Nanobody design against a Halohasta universal stress protein

A helical tyrosine, flanked by glutamates, is the landmark of this site on a nucleotide-binding universal stress protein (UspA family) from Halohasta. Nearby lie valine-rich strands and a second helix bearing lysines. Nothing here is measured in the lab: structures are computed, and each effect is judged by how a structure predictor rates the interface.

Target, possibly one domain of the protein: MVVLAAISDADTDEQILAEAVKLADAFDDELHVVHVRSYDSLSDTEQDATDKTVKQQTKAIAAAAVEDVDRSVVPVGLIGQPAAEILEYAEEIDTRYLVIGGQKRSPVGKALFGSTTQKVLLGAERPVVTVMG

Starting nanobody: DVQLQESGGGLVQAGGSLRLSCAASGSLSDFTITGWWRQAPGKEREFVARIYDGDIAYLADSVKGRFTISIDSAENTLALQMNRLKPEDTAVYYCFAWDGGRYWGQGTQVTVSS

Structure prediction before any mutation:
Amino acid sequence: MVVLAAISDADTDEQILAEAVKLADAFDDELHVVHVRSYDSLSDTEQDATDKTVKQQTKAIAAAAVEDVDRSVVPVGLIGQPAAEILEYAEEIDTRYLVIGGQKRSPVGKALFGSTTQKVLLGAERPVVTVMG
Amino acid sequence: DVQLQESGGGLVQAGGSLRLSCAASGSLSDFTITGWWRQAPGKEREFVARIYDGDIAYLADSVKGRFTISIDSAENTLALQMNRLKPEDTAVYYCFAWDGGRYWGQGTQVTVSS
Repeated sequence: MVVLAAISDADTDEQILAEAVKLADAFDDELHVVHVRSYDSLSDTEQDATDKTVKQQTKAIAAAAVEDVDRSVVPVGLIGQPAAEILEYAEEIDTRYLVIGGQKRSPVGKALFGSTTQKVLLGAERPVVTVMG
Repeated sequence: DVQLQESGGGLVQAGGSLRLSCAASGSLSDFTITGWWRQAPGKEREFVARIYDGDIAYLADSVKGRFTISIDSAENTLALQMNRLKPEDTAVYYCFAWDGGRYWGQGTQVTVSS
């Protein structure tokens, strides 16, 4: 089976990856690390590029994030709606645990998830591990 | 629309070899997952081998050491080299690709006689 970590190209990625590594090692699972970019987030130059080119650039972000991880990792770059892409990939690879980030609290004192994390939690058919920053 | 077409199936004696090929109407390097599944009579379709993003390959435990998966970029084909075939390998073999949608070939029959 596979442990799937979803990263956002942010400083919190390190915490997400550390927990995902622990889970993959404990189960002797494959570790996949996915980054998704939406079409809305692409620059004008990137929007003119092929989907293949943008997927490879996005994969390179995931690969850079796992550069120092001392085990085999499959870096994955996808384009589309982040939660939908994460959930579709998770089902395709028979994911054991989906590892994602969350926020502890907003400035107004409520626990909040980003829109991607919230949509993943609502749509997941697999166990989800939320790593709070 | 992506179209996948398998070739190379047939009848072979146990211990023999076959090489399956899958031609795609689009570039195989555009798919996040490409691979081979198989279905024996009366059984569910099962994973055989796959390549992630044209790079990292994984094989089912039952075929490790006997099968090799590769992409021929020049011919834009996905190949499955099957060595030391066993009667238990008898199945219809399907080419598979995924890029957010699932694409299956029509299948090619592999029959291994004892």

Numbering is sequential along each chain, with no antibody scheme applied. All mutations are in the nanobody, and each mutant is built on and compared with the incumbent, the best design so far.

Mutant 1. R50K changes a CDR2 arginine that only grazes target E92 and I93. The mutant scores about level with the incumbent, so the starting design stays. K50 lightly touches target E30, and binder Y52 gains a hydrogen bond to that glutamate. Keeping the charge at a loosely engaged position probably changes little.

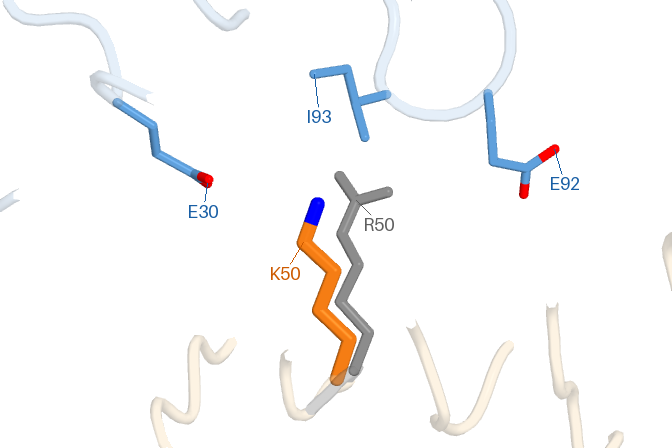
R50K near target E30, E92 and I93, with the old side chain gray, the new one orange and target residues blue. Each close-up shows one of several predicted models, with close polar atoms joined by dashes; only those that persist from model to model count as bonds in the text.

Mutant 2. D30R and I33N alter CDR1, where D30 lies against target K52 and I33 against target Y89. The pair is predicted to impair binding and is dropped. No reliable pose emerges. Arginine may repel the lysine, or asparagine may be too polar to cover the tyrosine ring.

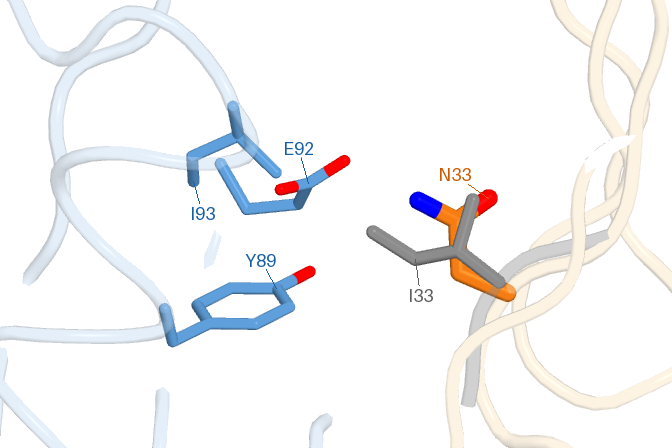
I33N laid onto the earlier design's pose, with target Y89, E92 and I93.

Mutant 3. Y58H replaces a CDR2 tyrosine resting on target E30 and V74, and D99Y a CDR3 aspartate that brushes target K55. This mutant scores below the incumbent. Its placement is uncertain, so contacts cannot explain the result or show which mutation matters.

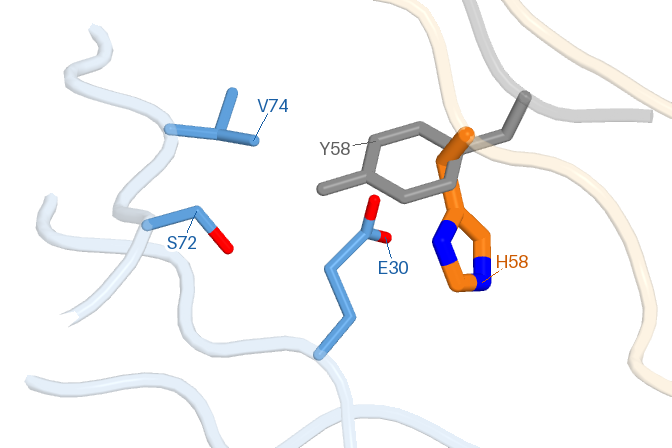
Y58H with target E30, S72 and V74.

Mutant 4. T32W in CDR1 comes with D55W in CDR2. The threonine skims target K55, V76, L78 and Y89, while the aspartate hardly reaches target K59. Together they are expected to hurt, and neither is kept. The complex is not confidently modelled; tryptophan may be too bulky at either position.

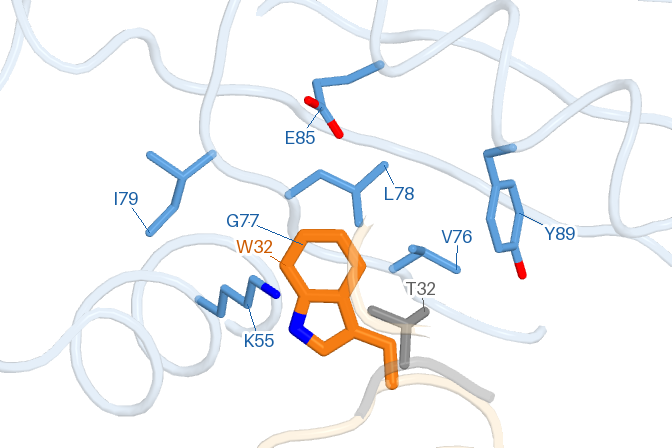
T32W overlaid on the earlier design's pose, among target K55, V76, L78, E85 and Y89.

Mutant 5. W98Y and G100S both fall in CDR3. W98 lies across target E88, Y89 and E92, and G100 just touches E88. The modelled interface deteriorates, leaving no dependable pose. A smaller ring may cover the helix less well, or the loop may need glycine's flexibility.

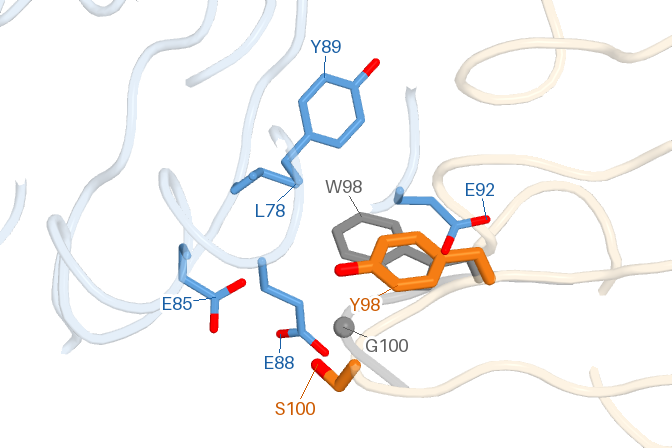
W98Y and G100S with target L78, E85, E88, Y89 and E92.

Mutant 6. I56W enlarges a CDR2 residue sitting on target V74, and F96N removes a CDR3 ring lying against target E92. The mutant is predicted to bind worse and cannot be placed with confidence. Crowding at the valine is one possibility, and lost reach toward the glutamate is another.

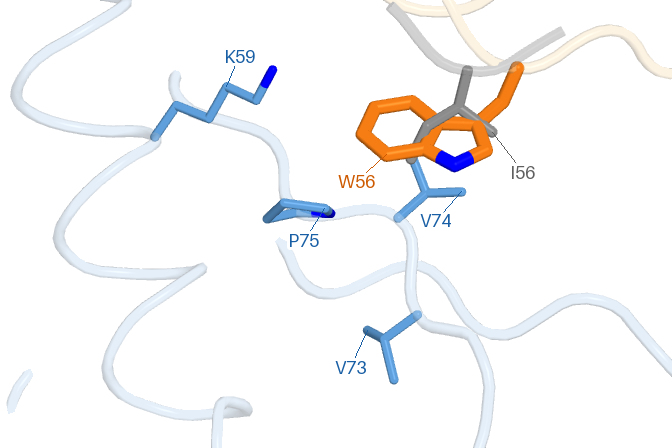
I56W beside target K59, V73, V74 and P75.

Mutant 7. Y52R replaces the CDR2 tyrosine that contacts target H32 and V74, while G100E adds an acid at the fringe of target E88. The result scores below the incumbent, with no trustworthy pose. Arginine may fit poorly against the valine, and the new glutamate could repel E88.

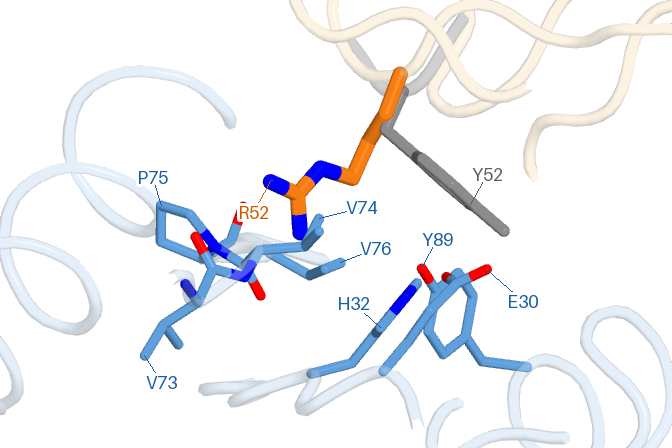
Y52R laid onto the earlier design's pose, near target E30, H32, V74 and Y89.

Mutant 8. T32S trims the threonine that lightly touches target K55, V76, L78 and Y89, and D55E lengthens the acid near target K59. These mutations are expected to hurt. The pose is uncertain, and the old contacts offer no clear reason why such conservative changes matter.

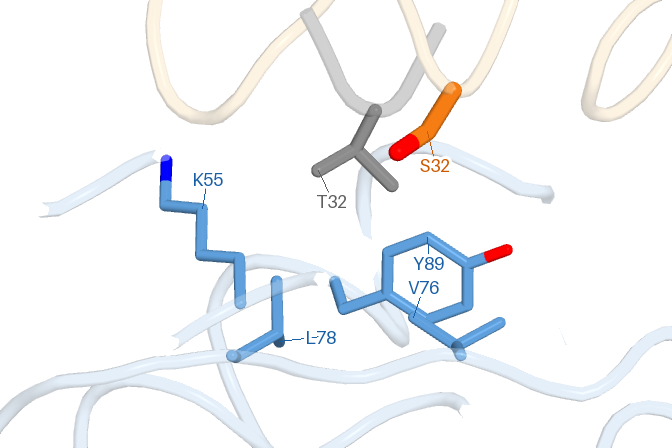
T32S with target K55, V76, L78 and Y89.

Mutant 9. W98F puts phenylalanine in place of the tryptophan on target E88, Y89 and E92, together with G100S at the edge of E88. Predicted binding is impaired, and the docking is again unreliable. Both smaller rings tried at 98 come with G100S, so the serine could account for both results.

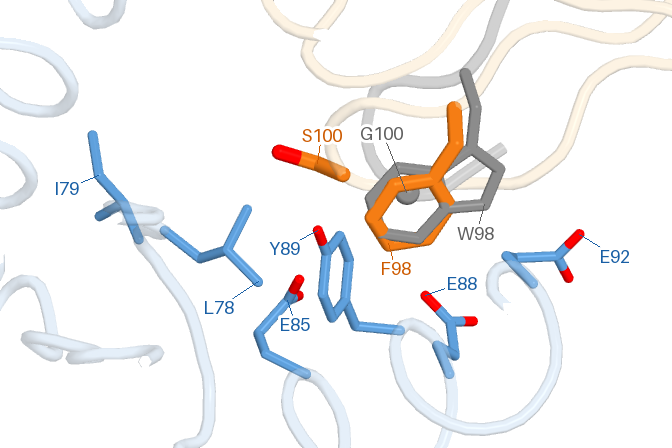
W98F and G100S near target L78, E88, Y89 and E92.

Mutant 10. S29N changes a CDR1 serine hydrogen-bonded to target K52, and G100I places a branched side chain where glycine grazes target E88. The modelled interface deteriorates and no firm pose is found, so the starting design remains the incumbent. Every mutant lacking G100 has scored lower, which hints that the loop prefers glycine, though it is never changed alone.

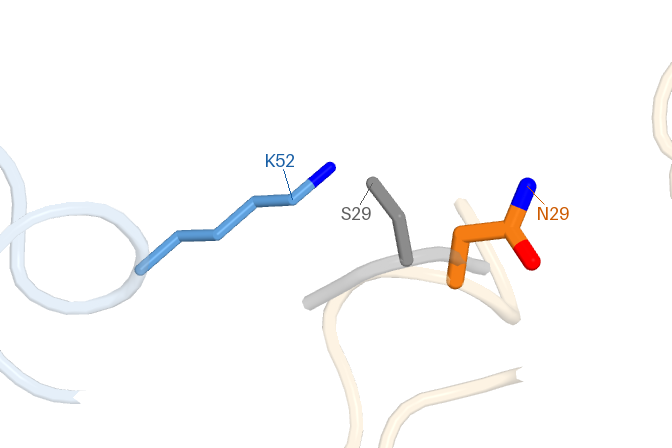
S29N beside target K52.

Mutant 11. Y52N and Y58F change the CDR2 tyrosines, the first lying on target H32 and V74, the second on target E30 and V74. The mutant is predicted to bind better and becomes the incumbent. N52 gives up H32, keeps V74 and hydrogen-bonds to target Y89. F58 retains the old contacts, and binder R50 gains a salt bridge to E30. The new polar links plausibly explain the gain, but neither mutation can be credited separately.

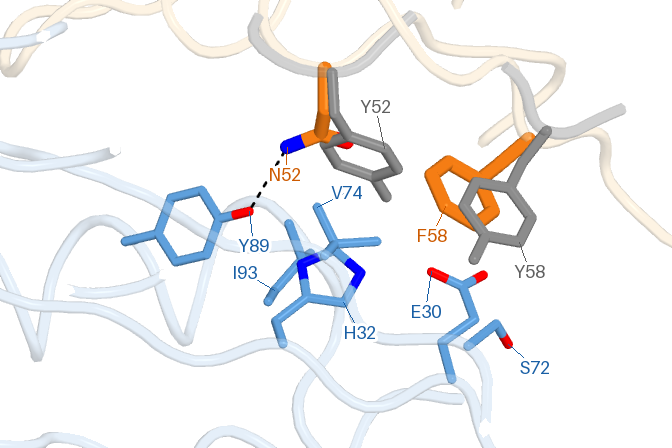
Y52N and Y58F with target E30, H32, V74, Y89 and I93.

Mutant 12. F58N removes the ring that rests on target E30 and V74. It scores above the incumbent and is carried forward. N58 lies against E30 and hydrogen-bonds to it, while binder I56 gains contact with V74. As this mutation comes alone, the ring is evidently dispensable here. A short amide probably suits the carboxylate better, with isoleucine covering the valine.

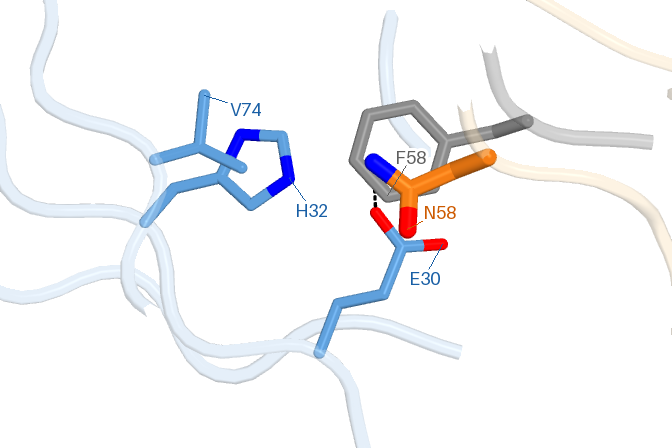
F58N with target E30, H32 and V74.

Mutant 13. S29L replaces a serine that now only brushes target K52, and R102Y a CDR3 arginine that lies against target E92 and forms a salt bridge with it. The mutant scores far below the incumbent and is discarded. No convincing pose remains. Loss of the salt bridge is the likelier cause, although the leucine may contribute.

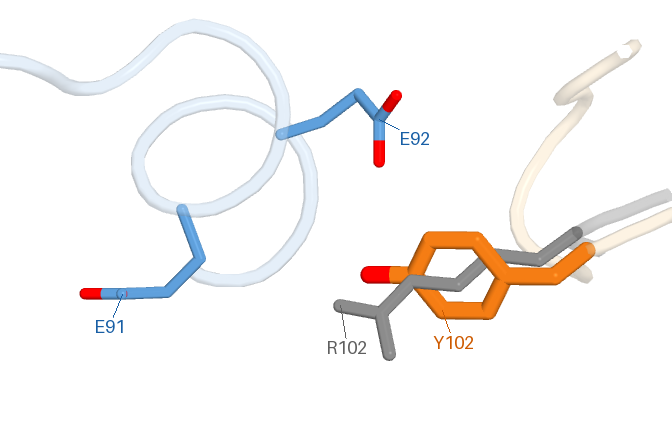
R102Y near target E91 and E92.

Mutant 14. F96W and D99N alter CDR3, where F96 now has only marginal contact with target E92 and D99 makes a backbone hydrogen bond to target K55. The modelled interface improves, and both mutations are kept. W96 rests on E92 and hydrogen-bonds to it, while N99 preserves the backbone bond. Binder D55 gains a salt bridge to target K59, and binder R50 loses contact with target I93. The indole's donor group may help, as may shedding a negative charge near the acidic helix.

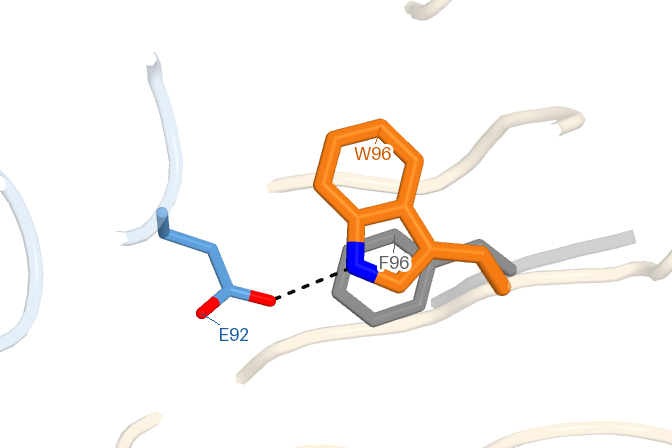
F96W beside target E92.

Mutant 15. S29D changes a serine that is once more hydrogen-bonded to target K52, and W96K replaces the tryptophan that rests on and bonds to target E92. The pair is predicted to improve binding and gives a new incumbent. K96 forms a salt bridge with E92 and hydrogen-bonds to its backbone, whereas D29 hardly touches K52. Binder R50 regains target I93, and binder T32 loses target L78. The contacts point to the lysine's charge as the reason, but it is not tested alone.

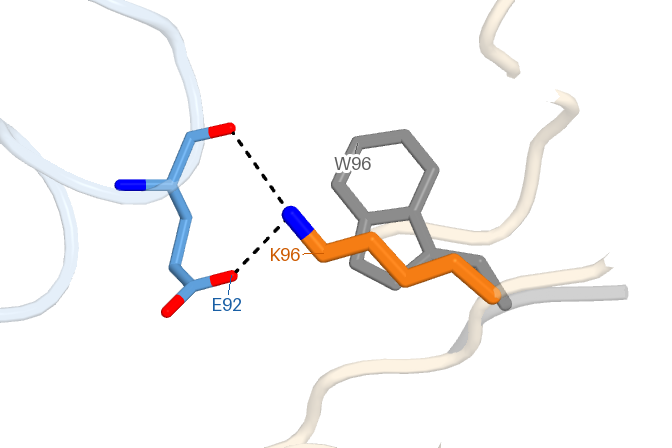
W96K beside target E92.

Mutant 16. I33S shrinks the CDR1 isoleucine that sits against target Y89. This mutant is predicted to bind far worse and is not kept. It has no reliable pose. Serine probably leaves the ring without a hydrophobic partner, a reading that also fits I33N in mutant 2.

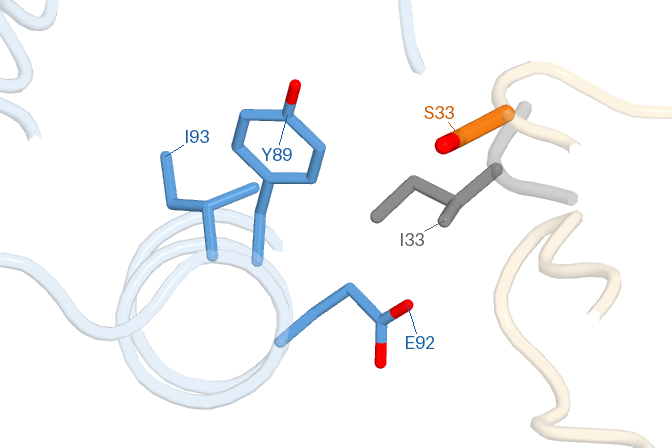
I33S with target Y89, E92 and I93.

The best design is mutant 15, which carries S29D, Y52N, Y58N, F96K and D99N relative to the start. It scores far above the starting design, and its interface is modelled with confidence.

Final nanobody: DVQLQESGGGLVQAGGSLRLSCAASGSLDDFTITGWWRQAPGKEREFVARINDGDIANLADSVKGRFTISIDSAENTLALQMNRLKPEDTAVYYCKAWNGGRYWGQGTQVTVSS

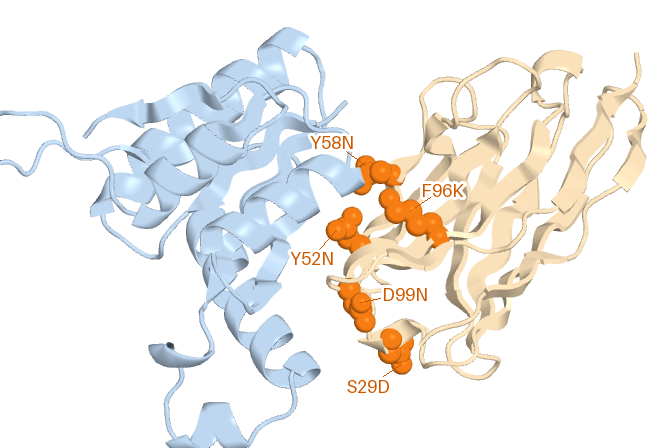
The final complex, with the target pale blue, the binder pale orange and side chains that differ from the start as orange spheres.

The predictions favor hydrophobic cover for target Y89, with polar partners for the acids around it. Binder I33 and W98 lie on that tyrosine, W98 also reaching target L78, E88 and E92, while binder N52 supplies a hydrogen bond to it. Target E92 favors long, positive side chains, here binder K96 and R102. On the strands, target E30 pairs with binder R50 and a short amide at 58, and target V74 is covered by binder N52 and I56. At the lysine-bearing helix, binder D53 forms a salt bridge with target K59, and N99 makes a backbone hydrogen bond to target K55.

The clearest thing to avoid is a small polar residue at binder position 33. Evidence from paired mutations also argues, less firmly, against removing the charge at 102, shrinking W98, replacing G100 or putting tryptophan at 32, 55 or 56.